The target was UPF0178 protein SAMN04488099_10371 from Alkalibacterium.

Target sequence: MKILVDADACPKKETIIAEAQNYQIEVLLVSSISHYSTKELPDGIERIWVDKGCDQADFKIMKLAYPNDIVVTQDYGLASMLLPKRCRVLHHEGYEYTERIIQKLVDGRHISAAMRRSNMNKSRVKSLNPFADEQQYAFDDLLRQVIDEQLDETERVEN

Starting nanobody, numbered sequentially along the chain: QVQLQESGGGLVQAGGSLRLSCTVSGRNFGLGALGWFRQAAGKGREFVAAMLWLNGSTYHTDSVKGRFTISKDSAKNTMYLQMNSLKPEDTAVYYCAHASYSRRYFSESRFDNWGQGTQVTVSS

Backbone model:
Amino acid sequence: MKILVDADACPKKETIIAEAQNYQIEVLLVSSISHYSTKELPDGIERIWVDKGCDQADFKIMKLAYPNDIVVTQDYGLASMLLPKRCRVLHHEGYEYTERIIQKLVDGRHISAAMRRSNMNKSRVKSLNPFADEQQYAFDDLLRQVIDEQLDETERVEN
Amino acid sequence: QVQLQESGGGLVQAGGSLRLSCTVSGRNFGLGALGWFRQAAGKGREFVAAMLWLNGSTYHTDSVKGRFTISKDSAKNTMYLQMNSLKPEDTAVYYCAHASYSRRYFSESRFDNWGQGTQVTVSS
């Protein structure tokens, strides 16, 4: 079990690294080569470089992710592809993507398109938040909870 | 900080069914675990069932496995215990509880927030 991070868009990388070190689990930071750095990383933390361009990090994360892995991303398109792989997918603002959340995002896009065709006020569409009905947690608390749950799943399978 | 309120207890004949509800509030009730415990007269509180709110995993003690089902309604912030095929030995005060720790060891000492309890009485 490992953590994959869509690193260019994630402001919580140091939190993720600190928690992963405490749990002794591997972290893969997937970053665009345009943000290339020679900064040394702690043991168990690896940077994966991808070429510039839309969706290059998403494709790489999809290839590297296995069942029970944890993925941190703000991209709900990536989340919708990872959930069927039985990954846990977290948003850095303290939410978890679920099938229900993904469905709200799909429904919201249909509503927004209909409102644009009817010339309705577009500012109301911007305020739709798929997490509006969800409990927001501090990201470090959520991450620890999910790691604990995934470690329990790994132990159950190995027995 | 996490607050819990049980409801749905009562008197039922052996073989009958009853559904308990636990309404939960507080910012972090969805982290850790939510559990059902019961206490028969003159005995300590014993674990009945638990769930992890985030992933939906459920756990039951052996004596209720197959008869009791734990579930949730996220929109109402409510956990349920559906109790079927009730026996006189199921008579107890039932408590819901919250633990900020999510690992699957569900001892009473790990739960730090408790409801007031609801009486379930199963007549023979």

All structures and binding outcomes here were predictions from modeled interfaces, not measurements.

## Mutant 1

So here's the deal with p.Asn55Tyr plus p.Arg104Phe: the mutant was predicted to bind worse than the reference, which remained the starting design. Binder Asn55 in CDR2 had hydrogen-bonded to target Glu149, while binder Arg104 in CDR3 sat near the like-charged target Arg156. Removing that repulsion might have helped, but the mutant had no reliable pose, and the swaps could not be judged separately.

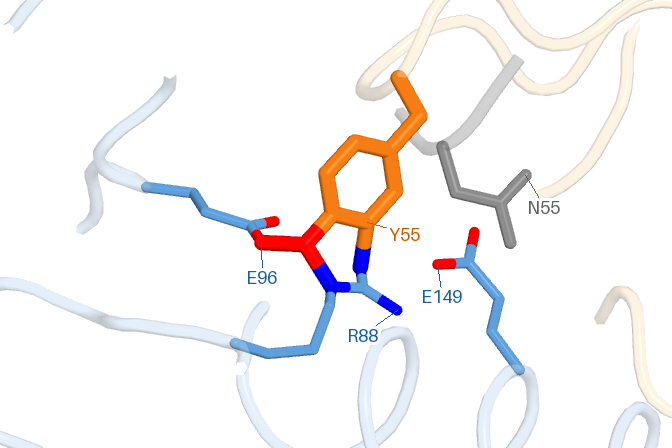
Close-up of p.Asn55Tyr with target Arg88, Glu96 and Glu149 (old side chain gray, new orange, target blue). Only one of the repeated predictions is pictured each time, with dashes for its possible hydrogen bonds; only those that persist from model to model count as bonds in the text.

## Mutant 2

Swapped into the reference, p.Leu31Arg impaired predicted binding and was dropped. Binder Leu31 in CDR1 had packed against target Tyr137, Asp141 and Gln145. Arginine's placement was uncertain, but the site probably favored compact hydrophobic packing over a possible salt bridge.

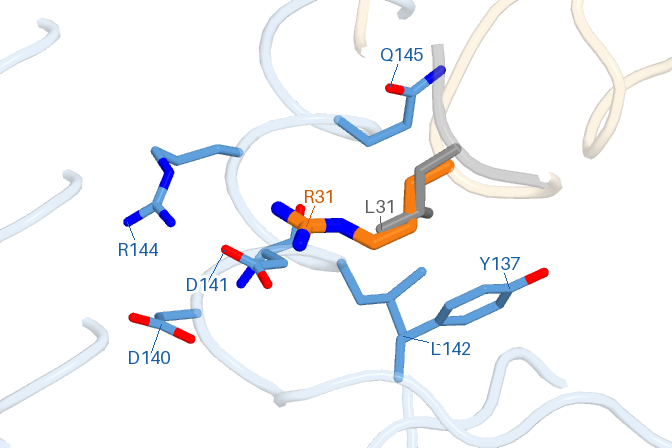
The p.Leu31Arg swap, overlaid on the reference pose, with target Tyr137, Asp141 and Gln145.

## Mutant 3

What p.Leu54Lys and p.Ser102His did to predicted binding was weaken it, so neither stayed. Binder Leu54 in CDR2 had rested on target Gln145, and Ser102 in CDR3 had grazed target Gln145, Asp148 and Asp152. Replacing a greasy contact with a charge may have hurt, though no dependable pose emerged.

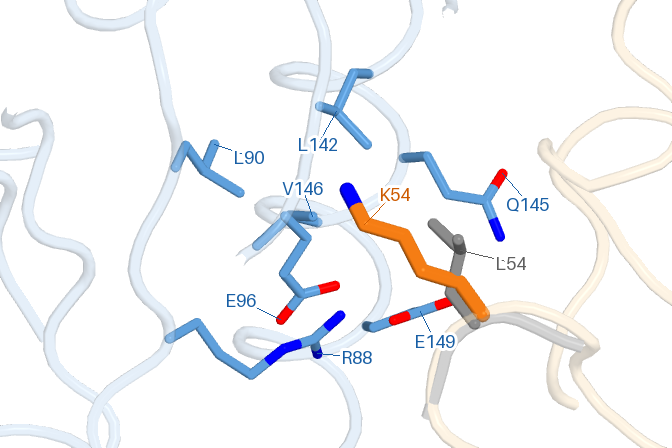
The p.Leu54Lys swap, overlaid on the reference pose, with target Leu142, Gln145 and Val146.

## Mutant 4

Carrying p.Leu54Met, the binder was expected to attach less firmly, and the reference stood. Methionine was hydrophobic too, so leucine's branched shape perhaps mattered against target Gln145. The new contacts were unresolved.

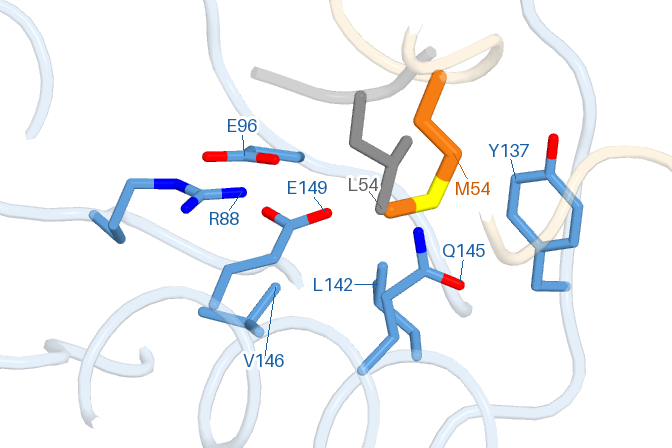
The p.Leu54Met swap with target Tyr137, Leu142 and Gln145.

## Mutant 5

Put simply, p.Leu52Asp made the binder stick less tightly in the prediction, and it was discarded. Binder Leu52 in CDR2 had leaned on target Glu149. The pose became uncertain, but repulsion between two carboxylates was a plausible cause.

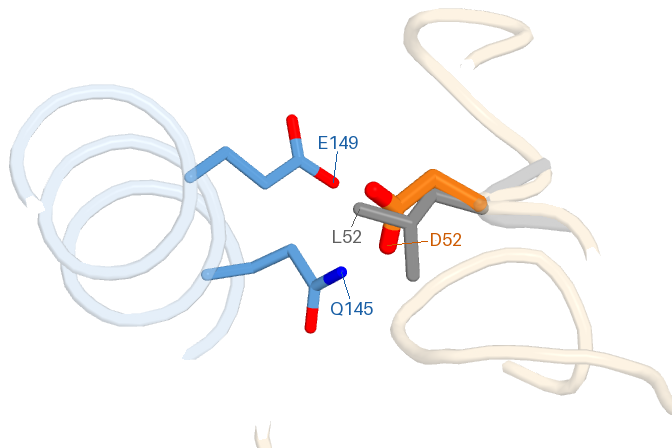
The p.Leu52Asp swap, overlaid on the reference pose, with target Gln145 and Glu149.

## Mutant 6

The mutant with p.Arg27Met and p.Ser57Trp lost predicted affinity and was set aside. Binder Arg27 in CDR1 had only brushed target Gln135 and Gln136, as Ser57 in CDR2 had brushed target Glu153. With no trustworthy new pose, these marginal contacts did not explain the loss.

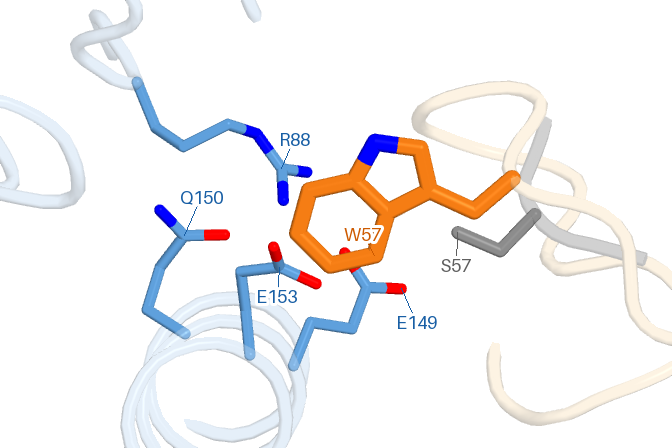
The p.Ser57Trp swap with target Glu149, Gln150 and Glu153.

## Mutant 7

Here's the deal with p.Ser102His plus p.Arg104Lys: predicted binding was about the same, so the reference stayed. Lysine preserved the binder's positive charge, while histidine enlarged a residue with little contact. Neither could be placed confidently, but the tie hinted that p.Leu54Lys had been the costlier swap in mutant 3.

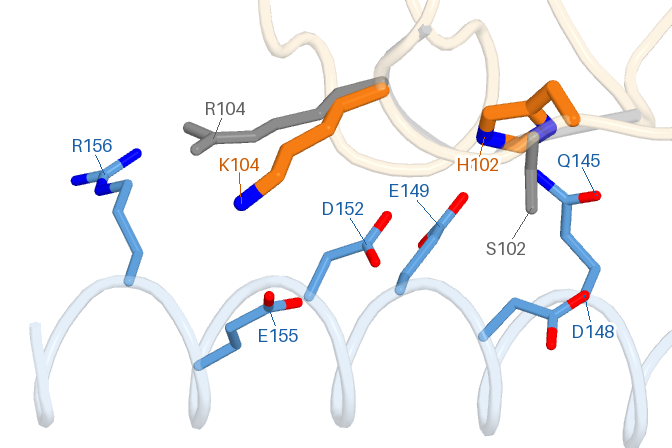
The p.Arg104Lys and p.Ser102His swaps with target Asp148, Asp152 and Arg156.

## Mutant 8

Introduced into the reference, p.Asn55Gly greatly boosted predicted binding, and this mutant became the new reference. Binder Asn55 had packed on and hydrogen-bonded to target Glu149, whereas Gly55 bonded to it through the backbone. Binder Ser57 and Ser102 also gained hydrogen bonds, to target Glu153 and Asp148 respectively. Glycine's small size and flexibility probably let CDR2 settle better against the target helix.

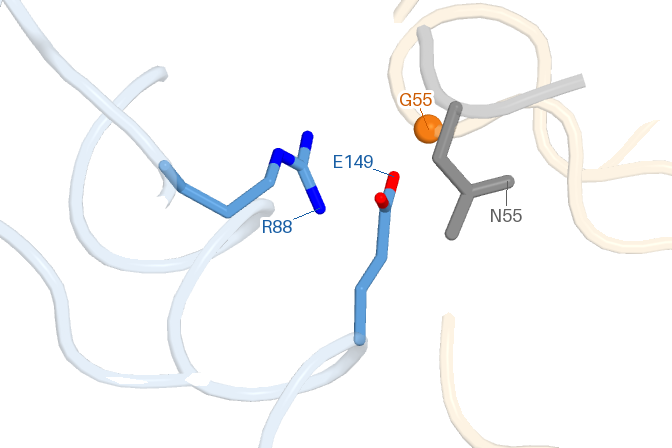
The p.Asn55Gly swap with target Arg88 and Glu149.

## Mutant 9

What p.Leu54His with p.Gly55Tyr did was weaken predicted binding sharply, and both were dropped. Binder Leu54 had by then been packing on target Tyr137 as well as Gln145, next to Gly55's backbone bond. Two rings may have crowded this stretch of CDR2, though the model offered no firm pose.

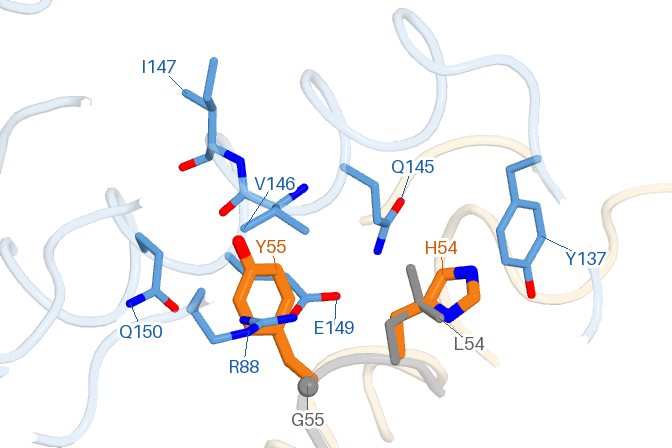
The p.Leu54His and p.Gly55Tyr swaps, overlaid on the reference pose, with target Tyr137, Gln145 and Glu149.

## Mutant 10

Carrying p.Leu52Tyr and p.Tyr101Arg, the binder was predicted to attach more firmly, and both entered the reference. Binder Tyr52 kept leucine's packing on target Glu149 and added packing and a hydrogen bond with target Asp152, a good use of a ring tipped with a hydroxyl. Binder position 101 in CDR3 made no lasting contact before or after. That pointed toward Tyr52, although arginine could have complemented the acidic surface from a distance.

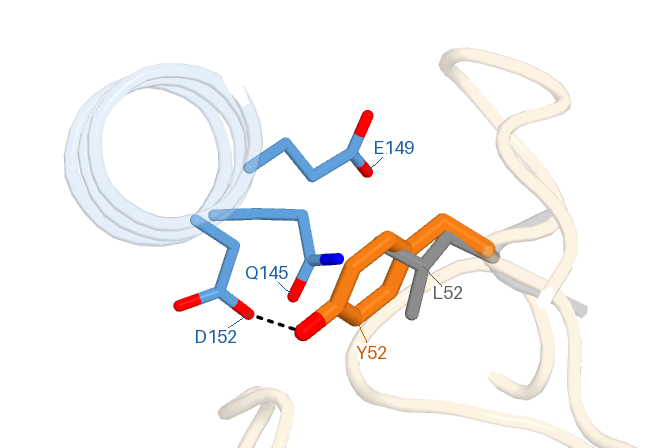
The p.Leu52Tyr swap with target Gln145, Glu149 and Asp152.

## Mutant 11

Put simply, p.Gly30Asp with p.Tyr52Ser made the modeled grip much looser, and neither was kept. Binder Gly30 in CDR1 had just skimmed target Tyr137. Serine was probably too short to span target Glu149 and Asp152 as tyrosine had, but the uncertain pose left the blame unassigned.

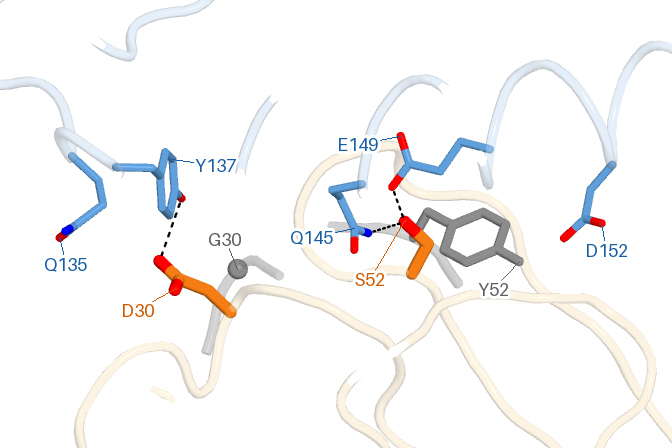
The p.Tyr52Ser and p.Gly30Asp swaps with target Tyr137, Glu149 and Asp152.

## Mutant 12

The mutant with p.Leu31Trp and p.Arg103Ser lost a great deal of predicted affinity and was discarded. Binder Arg103 in CDR3 had packed on target Asp148 and formed salt bridges with target Asp152 and Glu155, which serine could not replace. Tryptophan may also have overfilled Leu31's site. No reliable pose showed which mattered more.

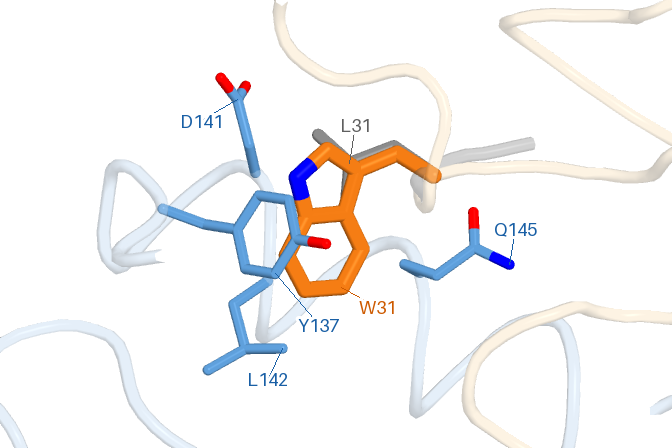
The p.Leu31Trp swap, overlaid on the reference pose, with target Tyr137, Asp141 and Gln145.

## Mutant 13

The deal with p.Gly32Asn plus p.Ser102Leu was much worse predicted binding, so the reference held. Binder Asn32 in CDR1 retained glycine's backbone hydrogen bond to target Gln145. Binder Ser102 had no steady contact in this reference, and neither did leucine, so the contacts left the drop unexplained.

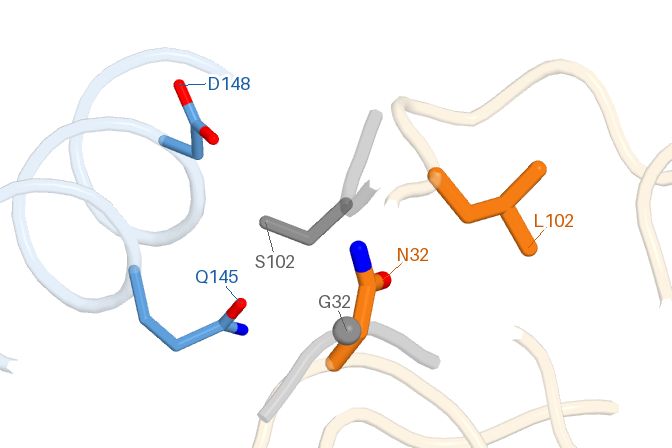
The p.Gly32Asn and p.Ser102Leu swaps with target Gln145 and Asp148.

## Mutant 14

Swapped into the reference, p.Gly55Asn and p.Tyr59Phe severely impaired predicted binding and were not retained. Binder Asn55 packed on target Glu149 but lost glycine's backbone bond, consistent with mutant 8. In the same loop, binder Tyr59 had packed on target Arg156, which phenylalanine, lacking the hydroxyl, hardly reached. Both losses may have contributed.

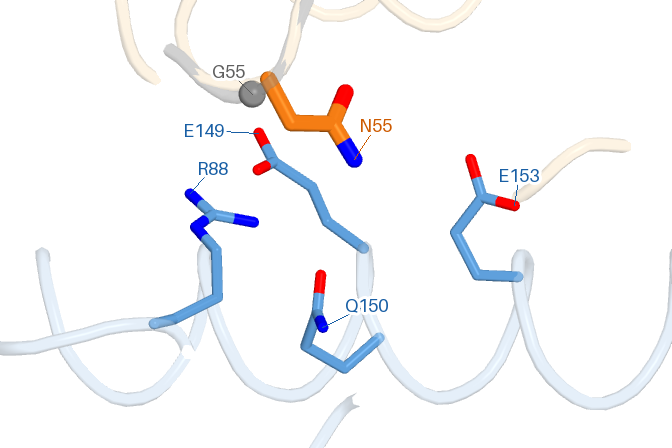
The p.Gly55Asn swap with target Glu149, Gln150 and Glu153.

## Mutant 15

What p.Gly30Arg and p.Leu31Glu did to predicted binding was weaken it greatly, leaving the reference unchanged. They put two charges into CDR1 where the binder had met target Tyr137. Glutamate probably gave up leucine's packing and risked repelling target Asp141, though the pose was unresolved.

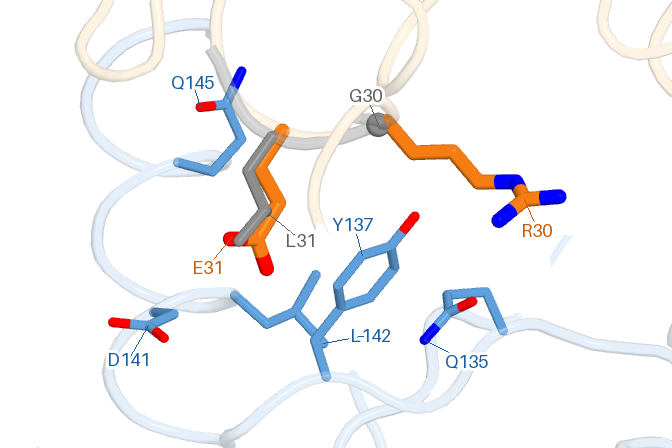
The p.Leu31Glu and p.Gly30Arg swaps, overlaid on the reference pose, with target Tyr137, Asp141 and Gln145.

## Mutant 16

Carrying p.Gly30His and p.Arg104Tyr, the binder was expected to attach far less firmly, and both were dropped. Binder His30 gained packing and a hydrogen bond with target Tyr137. Binder Tyr104 kept Arg104's backbone bond to target Asp152, but lost its packing there and its bond to the target Glu155 backbone. Those losses, or strain from replacing a flexible glycine, may have outweighed the new contacts.

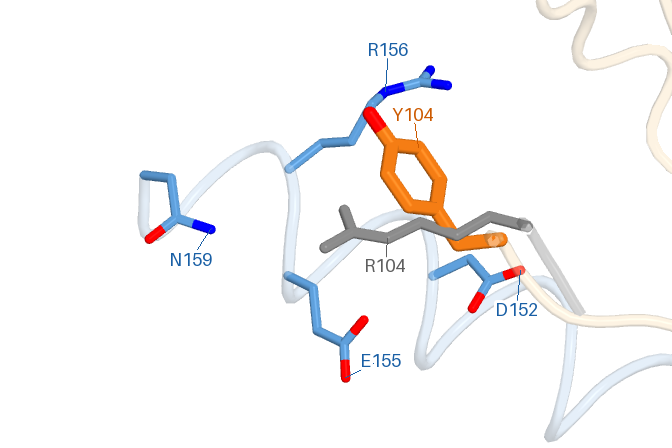
The p.Arg104Tyr swap with target Asp152, Glu155 and Arg156.

## Mutant 17

Put simply, p.Ser57Tyr with p.Arg104Ala made the binder stick more tightly in the prediction, and both were kept. Binder Tyr57 traded serine's hydrogen bond to target Glu153 for one to Gln150, and packed across target Glu149, Gln150 and Glu153. Binder Ala104 lost the Glu155 bond but, unlike Tyr104, kept both the backbone bond and the packing at target Asp152. Broader coverage and less positive charge near target Arg156 were both plausible, unseparated explanations.

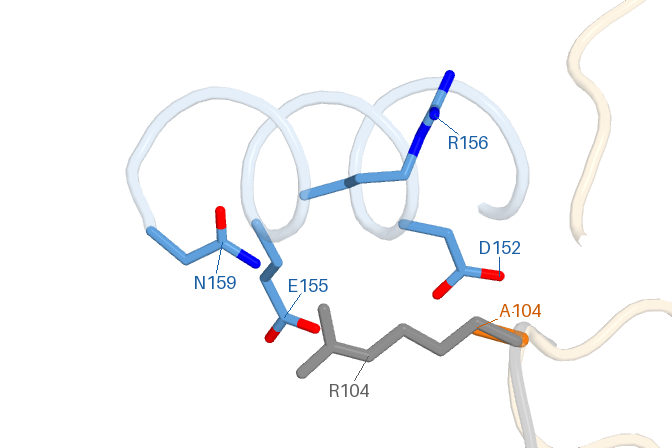
The p.Arg104Ala swap with target Asp152, Glu155 and Arg156.

## What the predictions favored

Mutant 17 was the best overall, carrying p.Leu52Tyr, p.Asn55Gly, p.Ser57Tyr, p.Tyr101Arg and p.Arg104Ala. It had a confidently modeled interface and far better predicted binding than the start.

Final sequence: QVQLQESGGGLVQAGGSLRLSCTVSGRNFGLGALGWFRQAAGKGREFVAAMYWLGGYTYHTDSVKGRFTISKDSAKNTMYLQMNSLKPEDTAVYYCAHASRSRAYFSESRFDNWGQGTQVTVSS

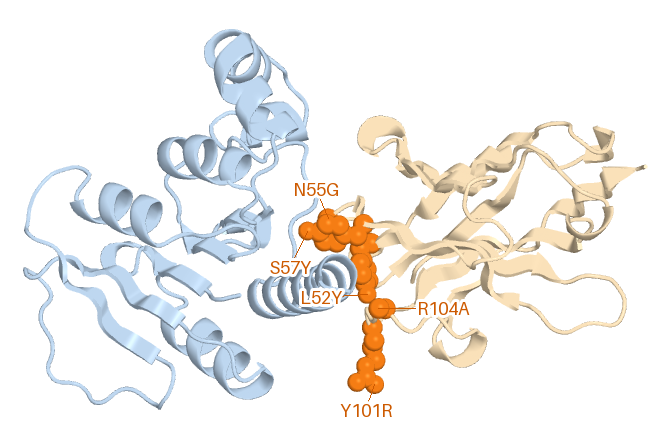
The final complex, with the target pale blue, the binder pale orange and the changed side chains as orange spheres.

The predictions favored covering the target's acidic helix, from Asp141 to Arg156, and the neighboring loop residue Tyr137. Around target Tyr137 and Gln145, they preferred leucines at binder positions 31 and 54, with binder Asn28 also packing on Tyr137. Farther along, binder tyrosines at 52, 57 and 59 covered target Glu149, Gln150, Asp152, Glu153 and Arg156, the first two adding hydrogen bonds.

Small residues supplied the other bonds. The backbones of binder Gly32, Gly55 and Ala104 engaged target Gln145, Glu149 and Asp152 respectively, and binder Ser102 bonded to target Gln145 and Asp148 in the final model. Gly55 was the only gain isolated by a single swap.

The predictions argued against replacing either leucine, even with arginine near an acid, and against an acid at binder position 52 or a side chain at 55. Replacing binder Gly30 also looked risky, although it was only tried alongside other swaps.